Binder design against the ribosomal processing cysteine protease Prp from Anaerotruncus sp.

Target sequence: MITVTIEKSRIKASGHAGTAPKGQDLVCAAFTMLCHSLIESFRKLTADSFIYKIDSGSFYFECALPSGQGELLINSYIAGVQLLAASYPEYITVQA

Starting minibinder: GDEEEVFRALELARQNGISPNALLTGARLLEEEDEELFELNVEQVAPQEGVDPEELARVFRDFYEAFRAYSDDGDFDDSLERFLREFLNQ

A model of the two together, with the target as the first chain:
Amino acid sequence: MITVTIEKSRIKASGHAGTAPKGQDLVCAAFTMLCHSLIESFRKLTADSFIYKIDSGSFYFECALPSGQGELLINSYIAGVQLLAASYPEYITVQA
Amino acid sequence: GDEEEVFRALELARQNGISPNALLTGARLLEEEDEELFELNVEQVAPQEGVDPEELARVFRDFYEAFRAYSDDGDFDDSLERFLREFLNQ
């Protein structure tokens, strides 16, 4: 199970949906893409400073004082992970 | 007073091209005593801000010490965020 924790502009995630059967691979791939999309979008679409760490089984992101564009990107990411959690509650959960 | 020291540290950071956003993150990690994440933060933010990593780390520590001495309230993160937001509105 992937657990996503969101506090202010700090995002942490840990765990995996797993390397198990079909369906779990799709959730892991979708979640991984949301994380990379957040990072790439911040780099290309904002001038905001941010930090991130992506490892097997963990994701960390922080932008303490995001611009309006940065805040929109963070909210877009949150909407995406909330959609995954609603659709696949056995594989991913969001804690705010 | 202590507020003057915080403003002096802020002005030094600005002169070196270091944003309030970066300062907030750096100071938070120093308050949390997460040395590994602080070092990662310096390594990633230095090129984003266009500054030397050693200088960035020094600016983070100087600002943190100044603000810590200035702030006497309980929630460090809330006090720091409010202070930096007011600074940006000037």

All structures and binding outcomes described here are computational predictions, and none has been measured.

1. Glu32Tyr is predicted to be deleterious relative to the starting design, which serves as the template. In binder helix 2, Glu32 forms a salt bridge with target Arg10. Tyrosine hydrogen-bonds to that arginine and rests against it, but these contacts apparently do not make up for the charge pair.

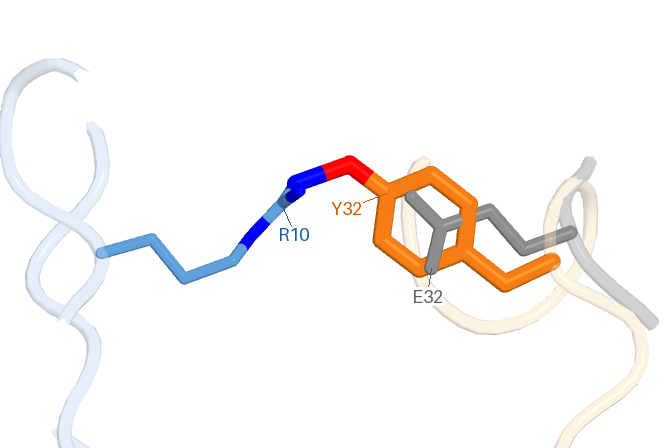
Glu32Tyr beside target Arg10, with the old side chain gray, the new one orange and target residues blue. In every panel, a dashed line is a polar contact in that particular model; the discussion ignores those that don't recur across predictions.

2. With Glu32Lys+Val45Thr, predicted affinity decreases. Lysine replaces the salt bridge with a positive charge near target Arg10 and Lys12, a likely source of repulsion. In helix 3, Val45 only grazes target Ser49, Phe50 and Ile51, and threonine grazes Ser49 alone. Binder Asp77 picks up a salt bridge to Arg10, while binder Gln48 stops packing against Phe50. The two mutations' effects cannot be separated.

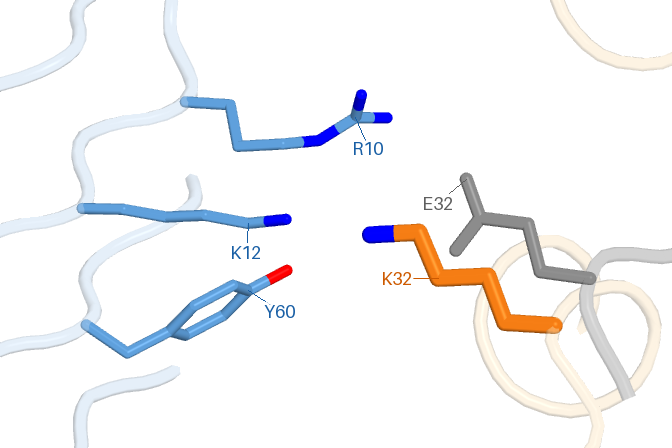
Glu32Lys with target Arg10, Lys12 and Tyr60.

3. The Gln44Leu candidate is predicted to bind much more weakly. From helix 3, Gln44 lies against target Ile51 and Tyr52 and hydrogen-bonds to the Tyr52 backbone. Leucine cannot make that bond, and no reliable bound arrangement emerges, suggesting that this target strand needs a polar partner as well as packing.

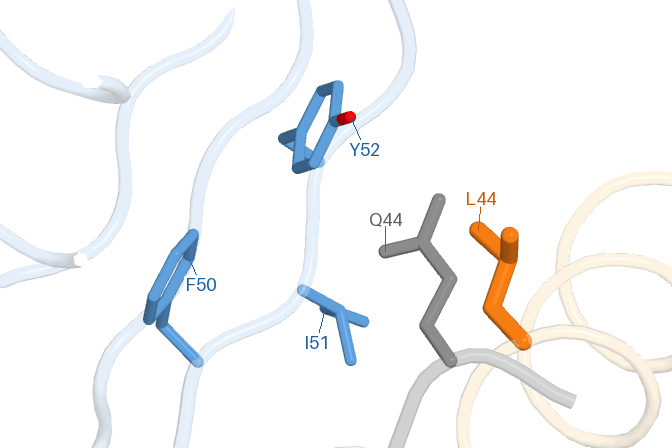
Gln44Leu with target Phe50, Ile51 and Tyr52.

4. For Glu49Tyr, the predicted effect is negative. Binder Glu49, in helix 3, hydrogen-bonds to target Ser49, which the tyrosine merely brushes. Binder Asn21 and Gln48 also lose their bonds to the backbone of target Leu65 and Phe50, respectively, and binder Leu37 leaves target Ile51. These losses seem to outweigh new packing between binder Glu81 and Leu65.

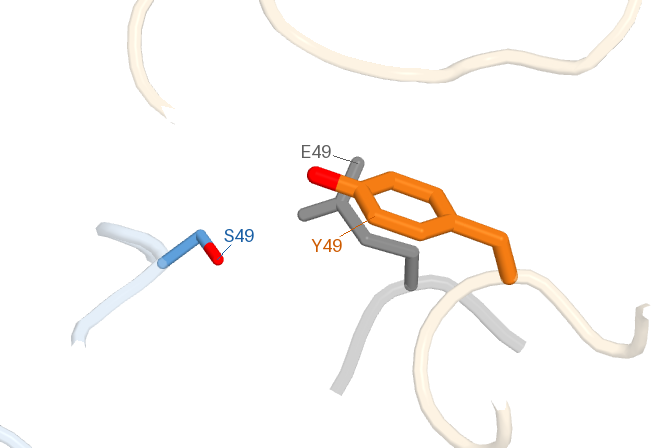
Glu49Tyr near target Ser49.

5. Asn21Glu+Glu81Val is predicted to be strongly deleterious, and the model cannot place the binder with confidence. Asn21, in helix 2, hydrogen-bonds to the backbone of target Ser49, Ala64 and Leu65 and packs against Leu65, whereas Glu81, in helix 5, has only a glancing contact with Leu65. Glutamate is longer than asparagine and lacks its hydrogen-bond donor, making position 21 the likelier cause, though it is not tested alone.

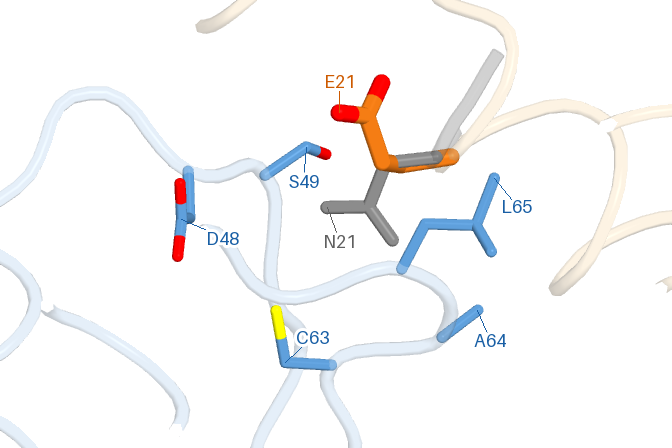
Asn21Glu with target Asp48, Ser49, Cys63, Ala64 and Leu65.

6. Leu37Gln sharply decreases predicted affinity. Leu37, in helix 3, sits against target Ile51 and Tyr60, a hydrophobic patch on the strands. With glutamine, the binder's placement becomes uncertain, probably because a polar amide is a poor cover for that surface.

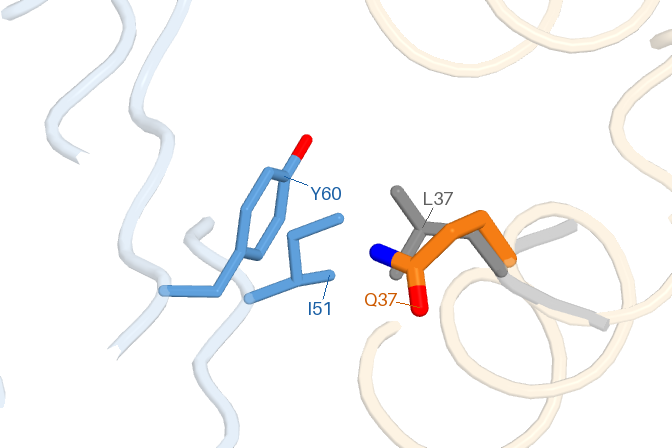
Leu37Gln with target Ile51 and Tyr60.

7. Asp77Glu is predicted to be beneficial. Asp77, in helix 5, has no consistent target contact in the template, but glutamate forms a salt bridge with target Arg10. The extra methylene plausibly brings the same negative charge within easier reach of the arginine. This candidate becomes the template.

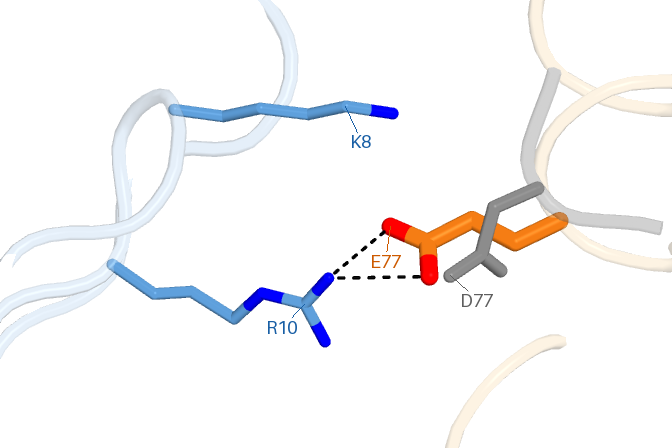
Asp77Glu with target Lys8 and Arg10.

8. Pro20Leu+Leu88Arg has a large negative predicted effect. Leucine turns the marginal contact of Pro20, in helix 2, into packing against target Leu65, and neither residue at position 88, in helix 5, steadily engages the target. Binder Thr25 gains contacts with target Glu62 and Ala64. However, binder Leu24 comes off Ala64, binder Gln48 stops packing against target Phe50, and the Glu77 salt bridge disappears. The interface seems to shift at a net cost, and the template is retained.

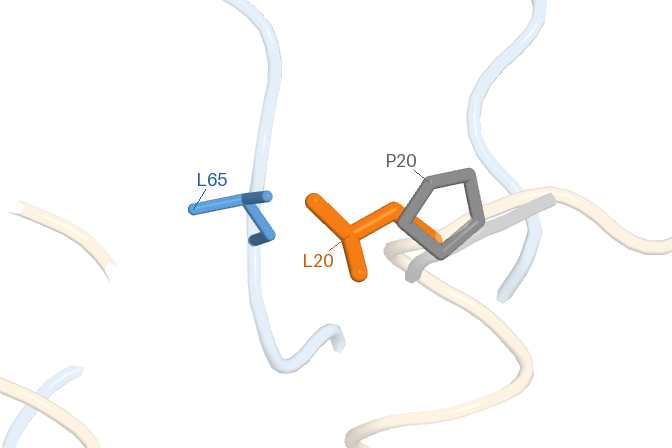
Pro20Leu beside target Leu65.

9. Thr25Ile+Asn41Met is predicted to bind far more weakly. Thr25, in helix 2, lightly touches target Ile51, Glu62 and Ala64, and isoleucine packs against the first two. Methionine keeps the contact that Asn41 makes with Ile51 from helix 3. Meanwhile, binder Gln44 loses Ile51, and binder Arg28 moves away from target Arg10. The added bulk may displace neighbors, but the candidate does not show which mutation is responsible.

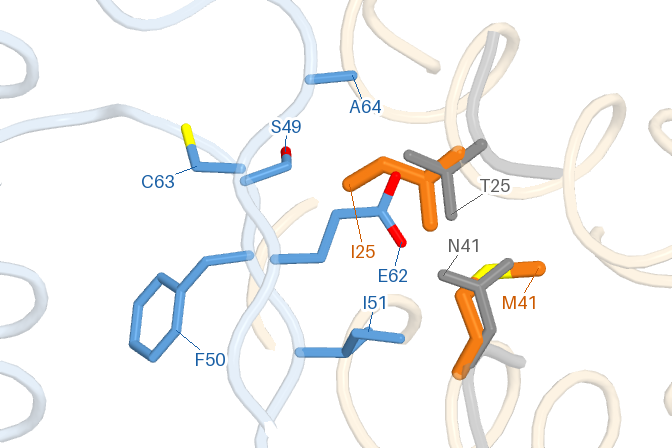
Thr25Ile+Asn41Met with target Ser49, Phe50, Ile51, Glu62, Cys63 and Ala64.

10. With Leu29Phe, predicted affinity falls steeply. Leu29, in helix 2, makes no regular target contact, whereas phenylalanine reaches target Ile51 and Tyr60. Binder Leu37 then loses Ile51, and binder Arg28 no longer lies against target Arg10. The ring appears to compete for a patch that Leu37 already covers.

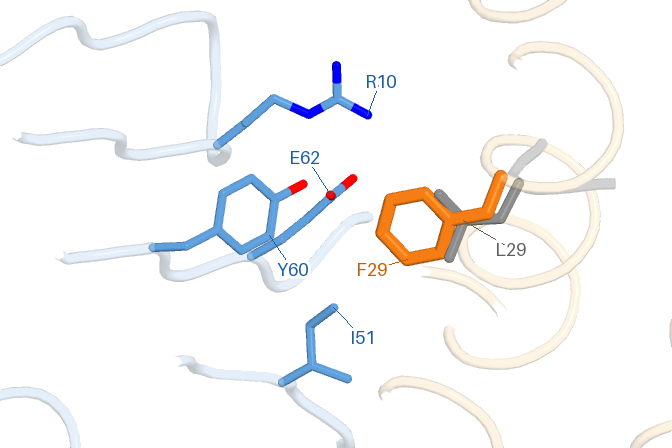
Leu29Phe with target Arg10, Ile51, Tyr60 and Glu62.

11. Pro20Leu+Glu31Gln, both in helix 2, is predicted to be highly deleterious. Position 20 only skims target Leu65 before and after, and position 31 has no steady target contact, so the contacts do not explain the result. Both candidates containing Pro20Leu fare poorly, which may reflect a role for proline in shaping the helix, but each carries a second mutation.

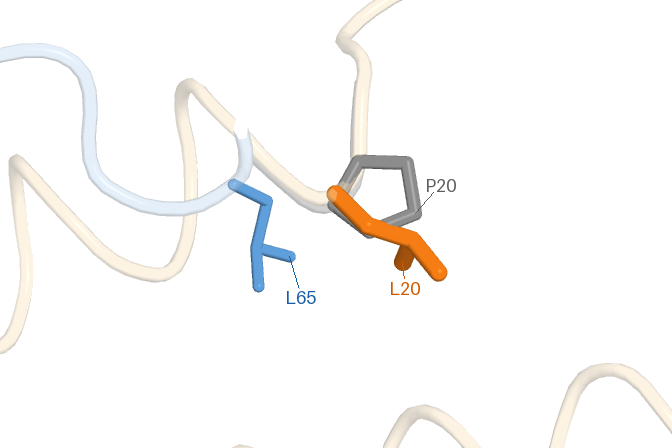
Pro20Leu near target Leu65.

12. For Thr25Ile alone, the predicted effect is strongly negative. The light contacts of threonine give way to packing against target Glu62 and Ala64, and binder Gln44 again loses target Ile51. This mutation could therefore account for candidate 9 by itself. A larger side chain without a hydroxyl seems ill suited to the space beside the Glu62 carboxylate.

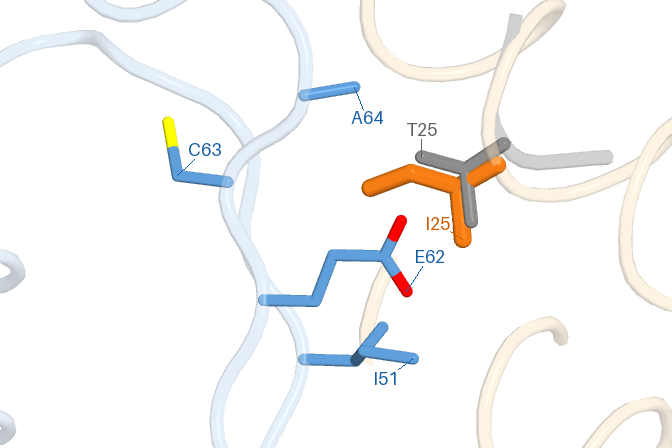
Thr25Ile with target Ile51, Glu62, Cys63 and Ala64.

13. Leu40Trp+Glu49Leu greatly decreases predicted affinity and yields no dependable model of the complex. In the template's helix 3, Leu40 rests against target Lys53, and Glu49 just touches target Ser49. Tryptophan may be too bulky, or leucine may suit the polar serine poorly, and neither is tested separately.

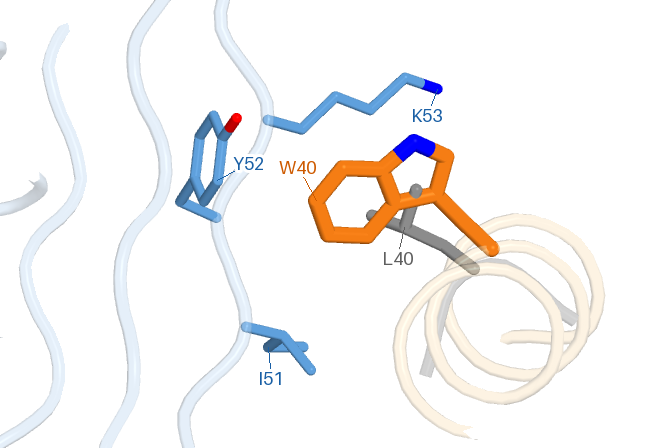
Leu40Trp with target Ile51, Tyr52 and Lys53.

14. Phe67Met is predicted to bind more weakly. Neither side chain at this helix 4 position makes a lasting target contact. Even so, binder Glu77 loses its salt bridge to target Arg10, and binder Arg28 leaves Arg10 and hydrogen-bonds to target Ser9. The effect is presumably indirect, perhaps through altered packing among the binder's helices.

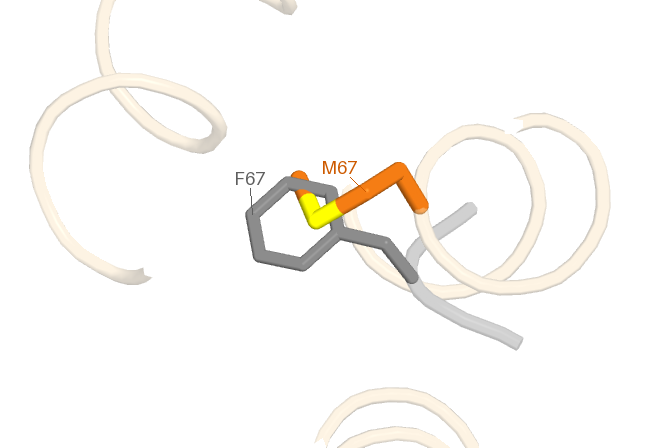
Phe67Met, with no target residue close enough to be drawn.

15. Glu49Asp+Ala69Arg is predicted to be deleterious. The shorter aspartate gives up the faint contact with target Ser49, and position 69, in helix 4, remains uninvolved. Binder Ser19 gains a hydrogen bond to Ser49, and binder Asn21 packs against target Ala64. Yet the same three contacts vanish as with Glu49Tyr: Asn21 to the Leu65 backbone, Gln48 to the Phe50 backbone, and Leu37 to Ile51. That repetition points toward position 49 without excluding Ala69Arg.

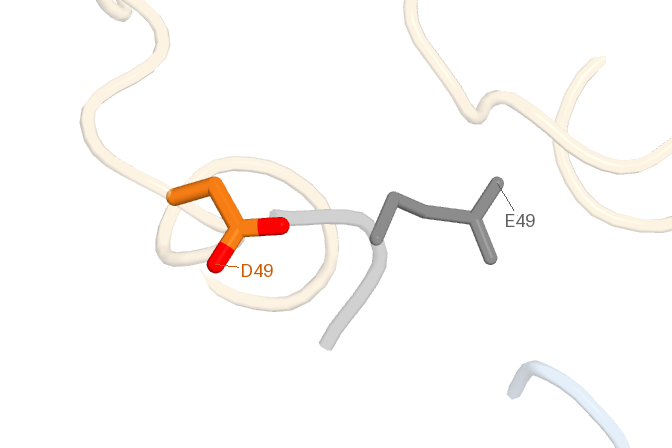
Glu49Asp, shown by laying the old binder onto the new pose, with no target residue close enough to be drawn.

16. With Asn16Glu+Glu81Val, predicted affinity increases. Position 16, in helix 1, has no steady target contact either way. In the current template, Glu81 pairs with target Lys8 and packs against target Leu65, and valine does neither. Binder Glu77 now bridges to Lys8 as well as Arg10, and binder Glu49 packs against target Ser49, although binder Glu32 loses its Arg10 salt bridge. Removing a competing carboxylate may let Glu77 serve both basic residues, but neither mutation can be credited alone. The result also strengthens the suspicion against Asn21Glu in candidate 5. Both mutations enter the template.

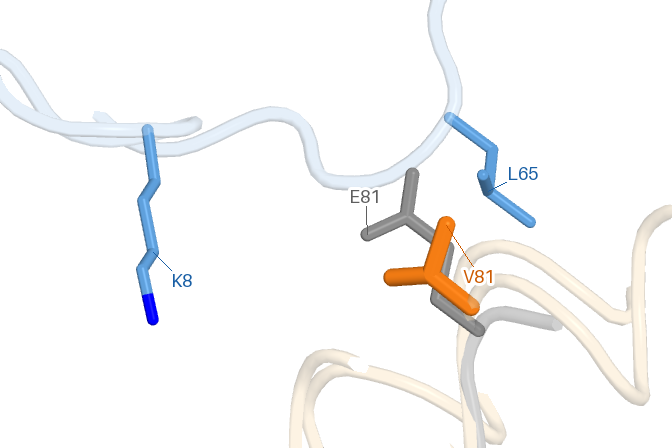
Glu81Val with target Lys8 and Leu65.

17. Thr25Ile+Leu88Arg is predicted to bind much more weakly. In this template, Thr25 both hydrogen-bonds to target Glu62 and packs against it, while isoleucine can only pack, touching Glu62 and Ala64. Arg88 reaches the backbone of target Leu65, and binder Glu49 trades packing for a hydrogen bond with target Ser49. However, binder Asn21 loses a bond to Ser49, and binder Glu77 releases target Lys8. The outcome fits the earlier cost of Thr25Ile, leaving the contribution of Leu88Arg unclear.

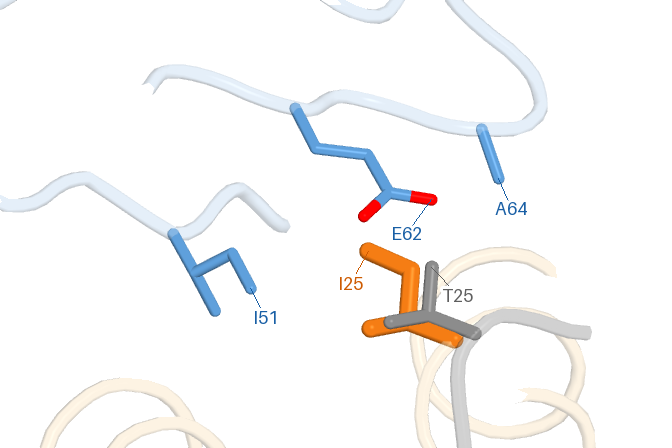
Thr25Ile with target Ile51, Glu62 and Ala64.

18. Asn41Met+Tyr64Val has a large negative predicted effect. Methionine again preserves packing against target Ile51, and binder position 64, in helix 4, stays out of contact. Binder Thr25 swaps its hydrogen bond to target Glu62 for one to the Ala64 backbone, and binder Asn21 loses a bond to target Ser49. Binder Glu32 regains its salt bridge to target Arg10, and binder Gln48 packs against Ser49. These mixed changes do not clearly explain so large a drop, which could stem from crowding at position 41 or from losing the tyrosine's support within the binder.

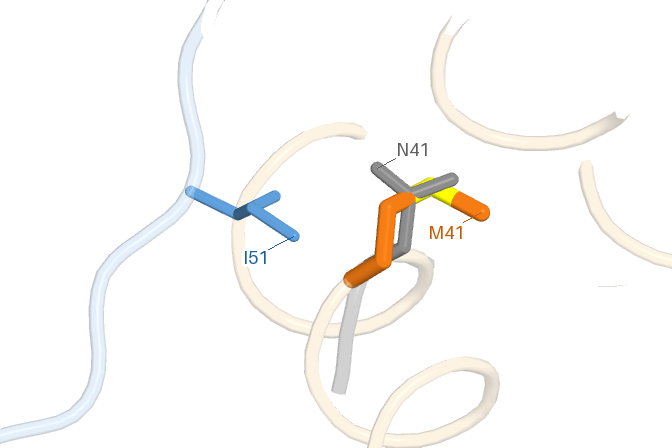
Asn41Met beside target Ile51.

The best design is candidate 16, which carries Asn16Glu+Asp77Glu+Glu81Val. It is predicted to bind far more tightly than the starting design, and its interface is modelled with confidence.

Final sequence: GDEEEVFRALELARQEGISPNALLTGARLLEEEDEELFELNVEQVAPQEGVDPEELARVFRDFYEAFRAYSDDGDFEDSLVRFLREFLNQ

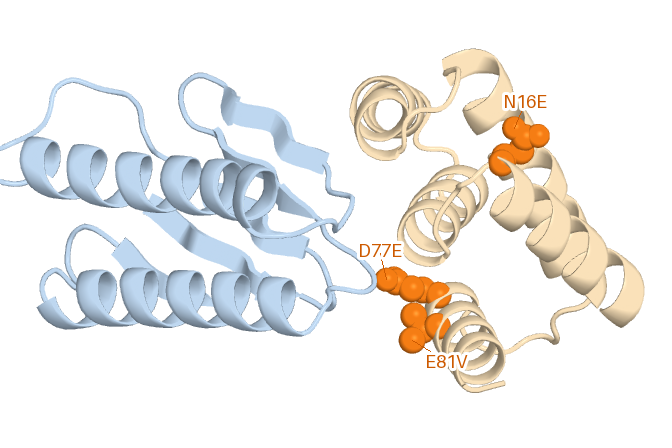
The final complex, with the target pale blue, the binder pale orange and the side chains that differ from the start as orange spheres.

The predictions favor binder amides facing the target's exposed backbone: Asn21 at Ser49, Ala64 and Leu65, Gln44 at Tyr52, and Gln48 at Phe50. Medium-sized hydrophobic side chains supply the packing, with Leu37 on target Ile51 and Tyr60, Leu24 on Ala64 and Leu65, Leu84 on Leu65, and Leu40 along Lys53. Target Glu62 is served by a small hydroxyl side chain, Thr25, and by a salt bridge from Arg28. The target's basic residues favor acids with enough reach: binder Glu77 spans Lys8 and Arg10, Asp78 adds a second bridge to Lys8, and Glu36 pairs with Lys53.

The predictions argue against making binder position 37 polar, removing the amide at 44, or adding hydrophobic bulk at 25 or 29. They also favor keeping glutamate at 32 and 49, and retaining Phe67 even though it lies outside the interface. Replacing Pro20, Asn21, Leu40 or Asn41 looks risky, though that evidence comes only from paired mutations. Extra hydrophobic contact is repeatedly predicted to be a poor trade when it disturbs the contacts already in place.